Antibody variants against DNA damage-inducible protein I

The target is DNA damage-inducible protein I: MRIEVSIAKTTALPSGALEALNNELSRRIDQQFPAKPSQVTVRFATANNLSVIGGLKEDKDRISEILQETWESADDWFIHDVP

The starting antibody Fv: VH: EVQLVESGGGLVQPGGSLRLSCAASGFTFKDFFMNWVRQAPGKGLEWVGEIENEEFSYTTHYAESVKGRFTISRDDSKNSLYLQMNSLKTEDTAVYYCARTGKEFDPKKGGIVYNEPWGQGTTVTVSS VL: DIVMTQTPLSLSVTPGQPASISCKSSQSLVYSDGFTLLNWVLQKPGQSPQRLIYEVSNRVSGVPDRFSGSGSGTDFTLKISRVEAEDVGVYYCMQNLDGYTFGQGTKLEIK

Co-folded model of the target and the binder:
């Protein structure tokens, strides 16, 4: 599967957040879909978007849930500089 | 506490110029896109323009009604946003607000949330 | 600029009754893959504006579920299922596909 996550560029993120999200999302997707090779790309764009290529509709729905869960648990996987 | 404080408003004649400032505090100003919005007396909100952050090369966007007359700039070292207004017209009479727009990362609130503070505004009056 | 046209421009509603506000854009607000960049913003008396709804129908965190958004393409609607006294203010639709454009605003008052 190819998973492309676009984050609206108006979203203010601390340094390293996109790379950290990409790594954590890759890890969680590999755990949830162990039989399917996956490639995750996270980037800024004009608007939010989730694109899943090479999977079922149910796969996209589950990946959307994983993305939301990943953001909600950011304290578990993302450490950033204290301002 | 997040604060945005506009200044530089006043009375100016048509064809004149004025420079507005917005002092920001309580957040990492350099990470955010910033906007100017105005409200004419008894009228609705009108977006004036936006300036992007350093990652996006400080790109600016303007409403058609002000394009070519107004210039937005920022100084991230001073946590400051500016609006240079030239060739002012009576229809530019309004309260001018600076606004922080978009989502922010707050891991303690579930990651990505909207928090879009506005200033209290500064009044610009363009009349003979 | 994309023009946003709201109707009505004023509403007077008995508490507990529904309210509906219409917004039309001069061109489609659809961004890639079907996302539509239409927002609803509320300015309460004496307060700064606050976003209620983004991408047509998504409530901002903390916005009551009595607020719902719908529509597609160029035609959009904000509904309040049961108006409360705290809902008074001016409601704007706003597009963020190409710059930002607000509708004229709809003033909601309690009878």

All structures and binding outcomes here are computed predictions, and none comes from an experiment.

What happens with H:F32→I + H:E50→T + H:E52→D? (H: and L: mark the antibody's heavy and light chains, each numbered sequentially; unprefixed residues are the target's.) Initially H:F32 rests against A12, H:E50 grazes T10, and H:E52 forms a salt bridge with K9. Predicted affinity decreases, so the starting sequence remains the working design. No reliable bound structure emerges, but the shorter aspartate may struggle to reach K9, and isoleucine may cover A12 less well than a ring.

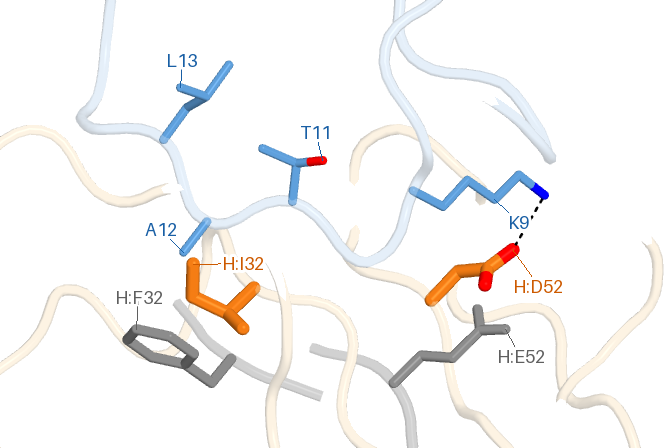
H:E52→D and H:F32→I near K9, T11, A12 and L13, with old side chains gray, new ones orange and target residues blue. Dashes in these pictures mark polar contacts in a single prediction; the text goes by what most predictions agree on, which may be fewer bonds.

How does H:P107→F + H:G110→P + L:Y100→H fare? H:P107 sits against A74 and H80, while H:G110 brushes W71 and E72, and L:Y100 brushes T10. Predicted affinity decreases, and the antibody's placement is uncertain. Proline restricts the backbone, so removing one and adding another could reshape CDR-H3, the third heavy-chain binding loop.

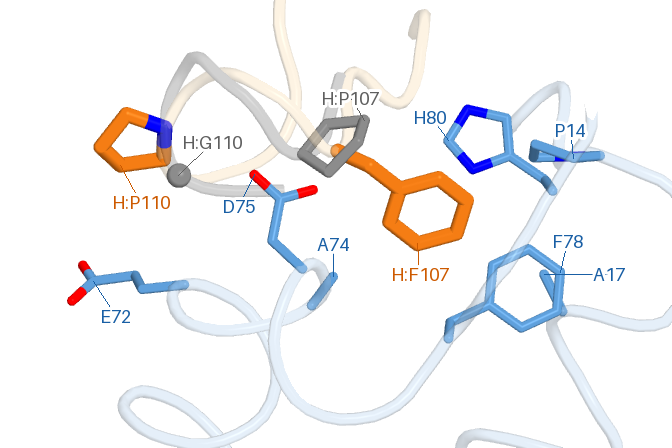
H:P107→F and H:G110→P with target residues including E72, A74 and H80.

What does H:D31→Y + H:I112→L + L:F35→I do? H:D31 only skims A12, L13 and P14, H:I112 lies against T11 and W71, and L:F35 meets N49. Predicted affinity increases greatly, and this becomes the working design. H:Y31 now lies along A12, L13 and P14, a nonpolar stretch that plausibly suits a ring better than a carboxylate. H:L112 keeps the same partners, and L:I35 reaches A47 as well as N49. Together these changes apparently outweigh some losses: H:K103 leaves T11, and H:F105 gives up both its contact with P14 and its backbone hydrogen bond to A12.

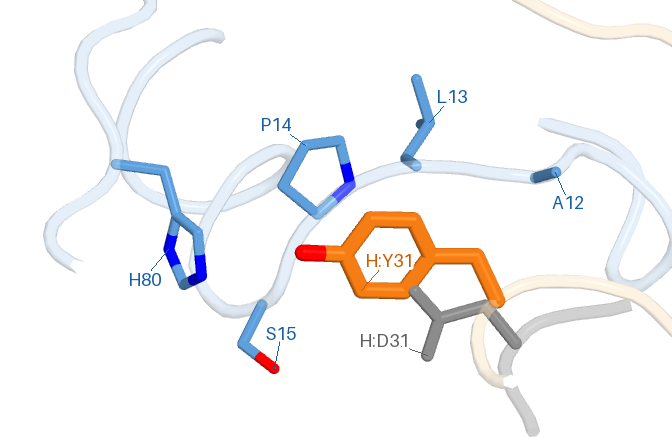
H:D31→Y beside A12, L13, P14, S15 and H80.

What follows from H:G110→L + L:Y31→V + L:I35→S? The glycine lightly touches Q68, W71 and E72, L:Y31 covers T46 and A47, and L:I35 covers A47 and N49. There is a large decrease in predicted affinity, with no dependable model of the complex. The smaller light-chain side chains may leave the surface around A47 poorly covered.

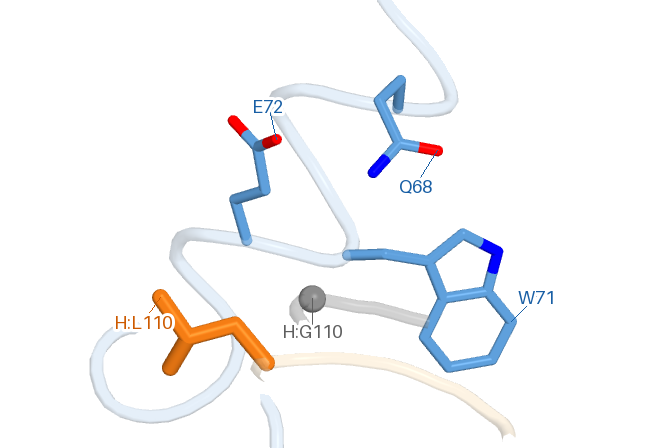
H:G110→L laid onto the earlier design's pose, near Q68, W71 and E72.

What about H:Y31→V + H:F56→L + H:G111→Y? H:Y31 spans A12 to P14, H:F56 presses against K9 and F44, and H:G111 just reaches W71. Predicted affinity decreases sharply. The new contacts cannot be established, but two broad aromatic surfaces give way to smaller aliphatic ones, and the added tyrosine evidently does not compensate.

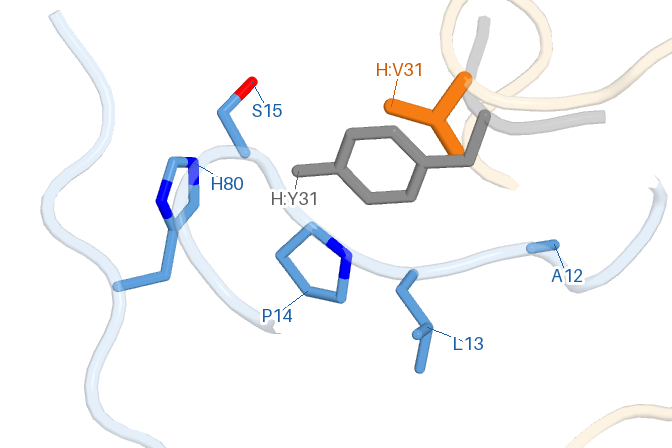
H:Y31→V overlaid on the earlier design's pose, beside A12, L13 and P14.

How does H:K103→L + H:G111→K compare? H:K103 makes a backbone-to-backbone hydrogen bond with A12, and H:G111 grazes W71. Predicted affinity increases, and both mutations join the working design. H:L103 preserves the backbone bond and also settles against T11, whose methyl group offers a nonpolar partner. H:K111 has no lasting target contact, which makes the leucine the more obvious explanation, although neither mutation is tested alone.

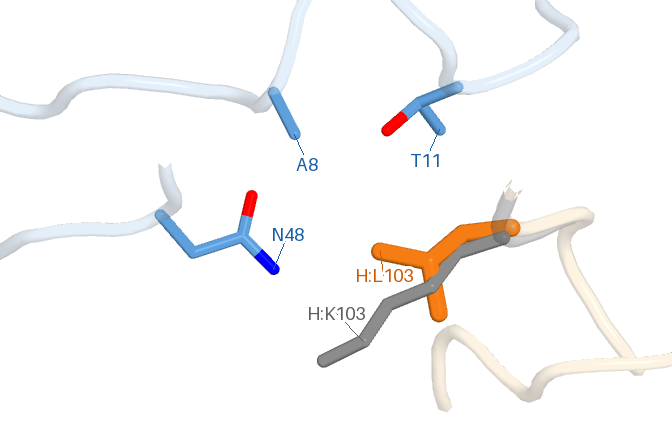
H:K103→L with A8, T11 and N48.

What is the effect of H:T28→F + H:G102→D + L:I35→T? H:T28 and H:G102 have only glancing contact with P83 and T10, respectively, while L:I35 rests on A47 and N49. The design shows a steep decrease in predicted affinity and cannot be placed reliably. Aspartate may crowd the space near T10, and threonine offers A47 less nonpolar surface.

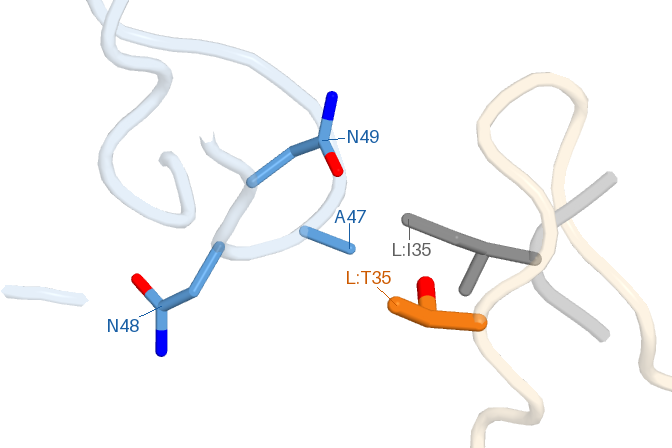
L:I35→T beside A47, N48 and N49.

Where does H:F56→W + H:L112→T lead? H:F56 lies against K9 and F44, and H:L112 against T11 and W71. Predicted affinity decreases greatly, leaving the binding geometry unresolved. Tryptophan could be too bulky for the phenylalanine's site, while threonine may be too small and polar to replace leucine against W71.

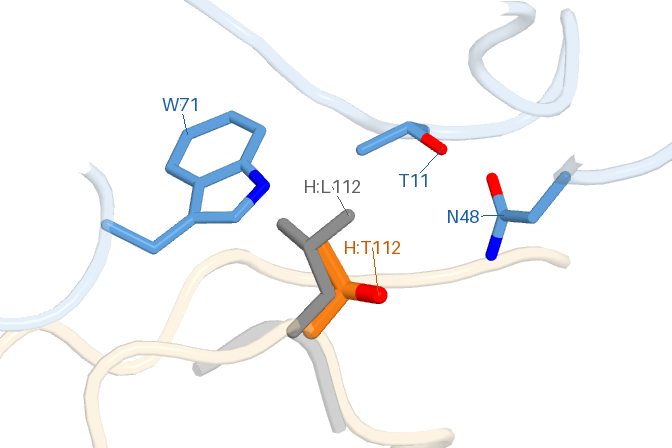
H:L112→T with T11, N48 and W71.

What comes of H:F56→A + H:L103→D? The phenylalanine contacts K9 and F44, and the leucine contacts T11 while its backbone bonds to A12. A large decrease in predicted affinity results. With no trustworthy structure, the likely reasons are chemical: alanine removes the ring beside F44, and aspartate puts a charge where a nonpolar side chain meets T11.

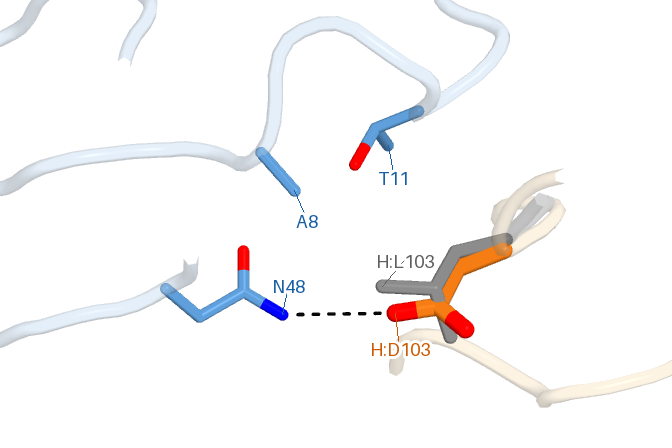
H:L103→D near A8, T11 and N48.

How does the complex respond to L:L37→W + L:E55→I? Both residues touch the target only lightly, L:L37 at T46 and A47, and L:E55 at A47 and N48. Predicted affinity decreases steeply, and no clear binding arrangement appears. Light contact need not mean spare room, so tryptophan may not fit; losing a polar group near N48 could also matter.

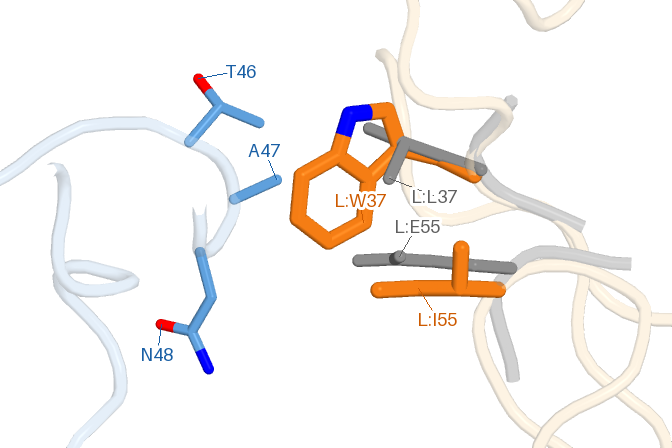
L:L37→W and L:E55→I laid onto the earlier design's pose, by T46, A47 and N48.

What changes with H:Y31→S + L:Y31→D? In the working design, H:Y31 covers A12, L13, P14 and D81 and hydrogen-bonds to D81. L:Y31 covers T46 and A47 and hydrogen-bonds to the T46 backbone. Predicted affinity decreases. The serine merely skims A12 and L13, the aspartate skims T46 and A47, and L:I35 slips off N49. A new salt bridge between L:D33 and R43 seems insufficient to repay the lost rings.

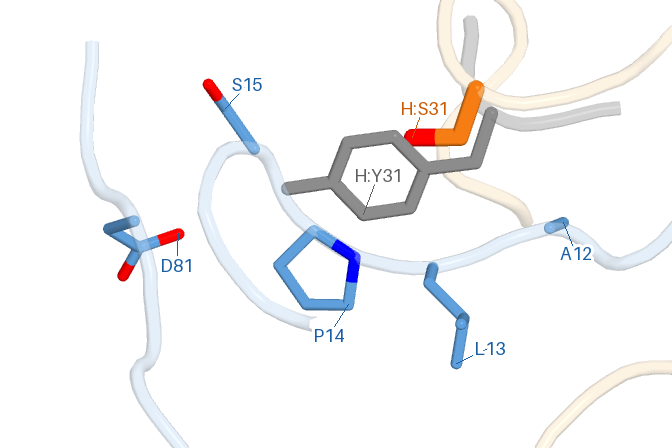
H:Y31→S beside A12, L13, P14, S15 and D81.

What does H:G102→Q + L:Y31→N + L:I35→Q bring? H:G102 brushes T10, L:Y31 holds T46 and A47, and L:I35 meets A47 and N49. Predicted affinity decreases by a wide margin, and the modelled complex is uncertain. Amides can form hydrogen bonds, but they probably substitute poorly for the hydrophobic surfaces around A47.

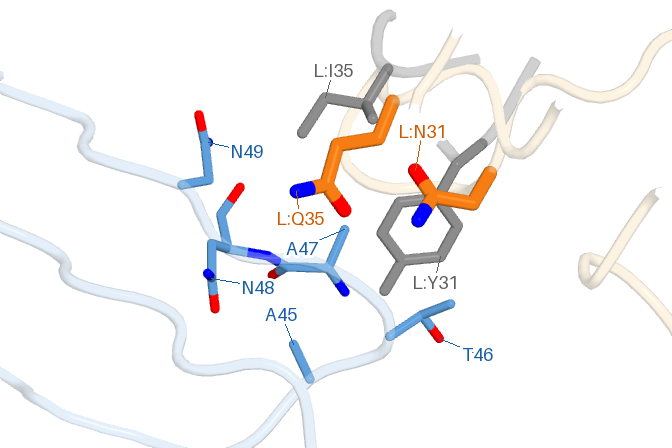
L:I35→Q and L:Y31→N superimposed on the earlier design's pose, along A45 to N49.

And H:F56→N + H:E104→D + L:Y31→N? H:F56 leans on K9 and F44, H:E104 grazes A12, and L:Y31 leans on T46 and A47. The decrease in predicted affinity is large. No settled structure shows why, though replacing a ring with a small amide on each chain could loosen both patches at once.

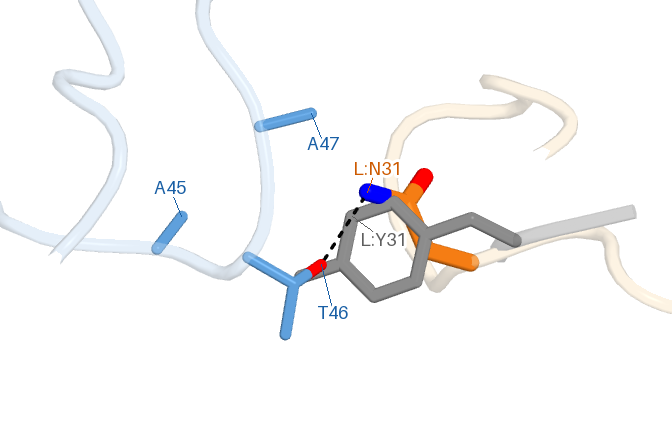
L:Y31→N with A45, T46 and A47.

How does H:T101→L + H:E104→V + L:L37→Y turn out? The original contacts are all faint: H:T101 with T10, H:E104 with A12, and L:L37 with T46 and A47. Predicted affinity decreases strongly, and the antibody finds no convincing position. Those faint contacts do not explain the result, although tyrosine, like tryptophan earlier, may be too large in place of L:L37.

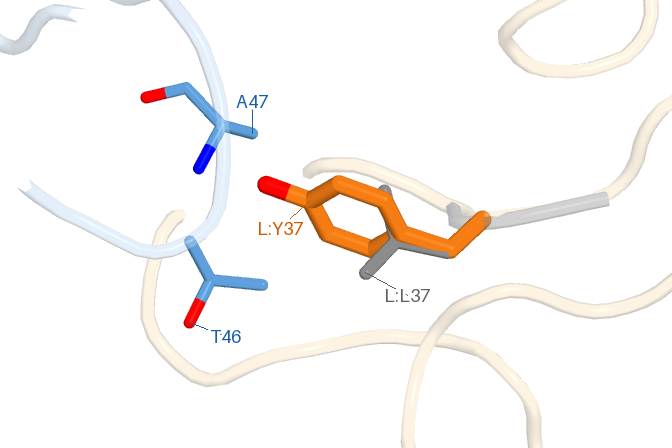
L:L37→Y placed on the earlier design's pose, next to T46 and A47.

What results from H:F56→W + H:L103→A + L:I35→L? H:F56 adjoins K9 and F44, H:L103 touches T11 and bonds to the A12 backbone, and L:I35 adjoins A47 and N49. Predicted affinity decreases greatly, with no reliable geometry to inspect. All the replacements are hydrophobic, suggesting that size and shape matter too: tryptophan is larger, alanine is shorter, and leucine branches differently.

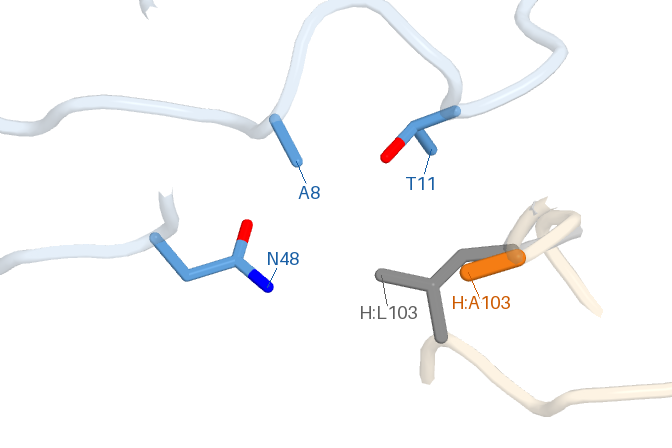
H:L103→A near A8, T11 and N48.

What happens under H:Y31→S + H:L112→D + L:E55→S? H:Y31 engages A12 to P14 and D81, H:L112 sits against T11 and W71, and L:E55 skims A47 and N48. The result is a sharp decrease in predicted affinity and an ill-defined complex. H:Y31→S also appears in an earlier design with a milder loss, so the other mutations probably contribute, perhaps by forcing a charge against W71.

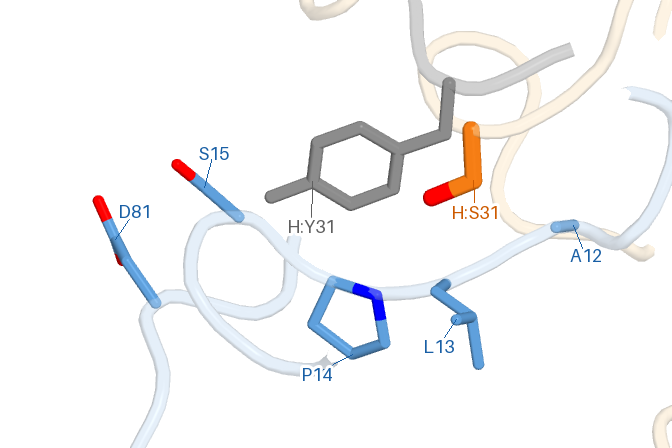
H:Y31→S with A12 to S15 and D81.

How does H:Y31→K + H:N53→T + L:Y31→D perform? H:Y31 lies over A12 to P14 and bonds to D81, H:N53 has no persistent target partner, and L:Y31 holds T46 and A47. Predicted affinity decreases. H:K31 hydrogen-bonds to S15 and forms a salt bridge with D81, and L:D33 pairs with R43. However, H:T53 finds no partner, and L:D31 hardly reaches T46 and A47. The new charge pairs appear to be worth less than the tyrosines' packing.

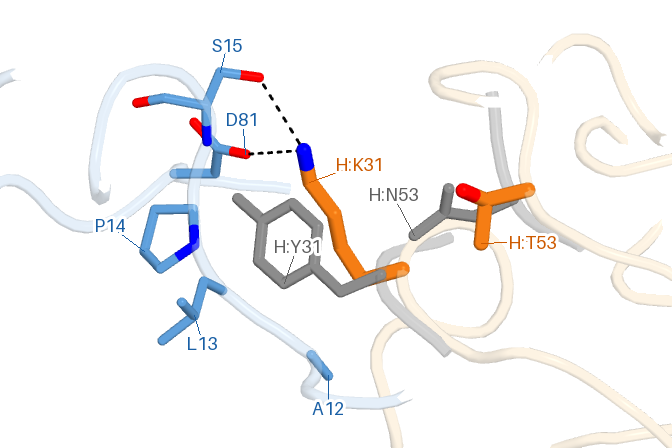
H:Y31→K and H:N53→T, shown with A12 to S15 and D81.

What does H:E55→Y + H:L103→Q + H:G110→R yield? H:E55 rests against F44, H:L103 meets T11 and bonds to the A12 backbone, and H:G110 brushes Q68, W71 and E72. Predicted affinity increases, and the working design takes all three mutations. H:Y55 stays against F44, now offering a ring to an aromatic partner. H:Q103 keeps the backbone bond and trades the T11 contact for a hydrogen bond to N48. H:R110 lies along E72, hydrogen-bonds to its backbone and forms a salt bridge with D75, a plausible match for this acidic helix. Any of these could contribute.

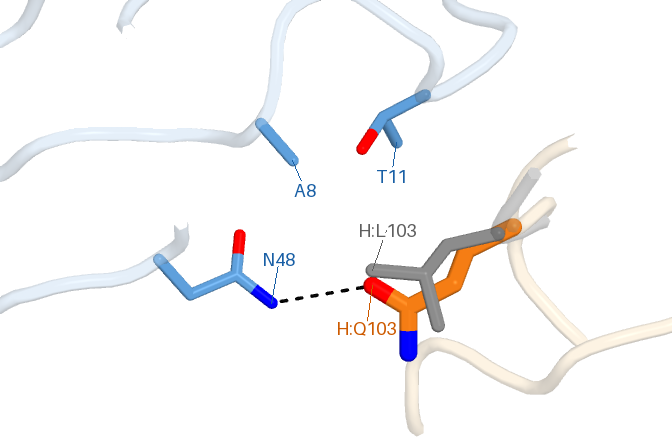
H:L103→Q beside A8, T11 and N48.

This last design is the best overall, with predicted affinity far above that of the start. It carries H:D31→Y + H:E55→Y + H:K103→Q + H:G110→R + H:G111→K + H:I112→L + L:F35→I.

Its sequence: VH: EVQLVESGGGLVQPGGSLRLSCAASGFTFKYFFMNWVRQAPGKGLEWVGEIENEYFSYTTHYAESVKGRFTISRDDSKNSLYLQMNSLKTEDTAVYYCARTGQEFDPKKRKLVYNEPWGQGTTVTVSS VL: DIVMTQTPLSLSVTPGQPASISCKSSQSLVYSDGITLLNWVLQKPGQSPQRLIYEVSNRVSGVPDRFSGSGSGTDFTLKISRVEAEDVGVYYCMQNLDGYTFGQGTKLEIK

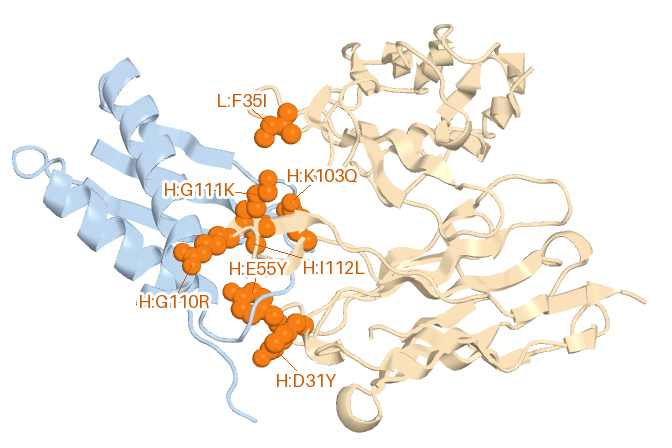
The whole final complex, with the target pale blue, the antibody pale orange and side chains that differ from the start as orange spheres.

What, then, does this target want from a binder? The predictions favor aromatic and nonpolar cover for K9 to P14 and F44 to N49. Along the first stretch, H:Y31 spans A12 to P14 and bonds to D81, H:F32 meets A12, and H:F33 meets K9 and T10. Along the second, H:Y55 and H:F56 contact F44, while L:Y31 and L:I35 share A47. On the helix, hydrophobic H:F105 and H:L112 lie against W71.

The favored design supplements that packing with polar partners: acidic H:E52 for K9, basic H:R110 for E72 and D75, and L:D33 for N49. Heavy-chain position 103 bonds to A12 through its backbone and accommodates either leucine reaching T11 or glutamine reaching N48.

The predictions disfavor designs that trade either chain's Y31 for a small or charged residue, replace H:F56, put polar residues at H:L112 or L:I35, or add bulk at L:L37 or H:G102. Because every design changes several residues together, these preferences are inferred from combinations.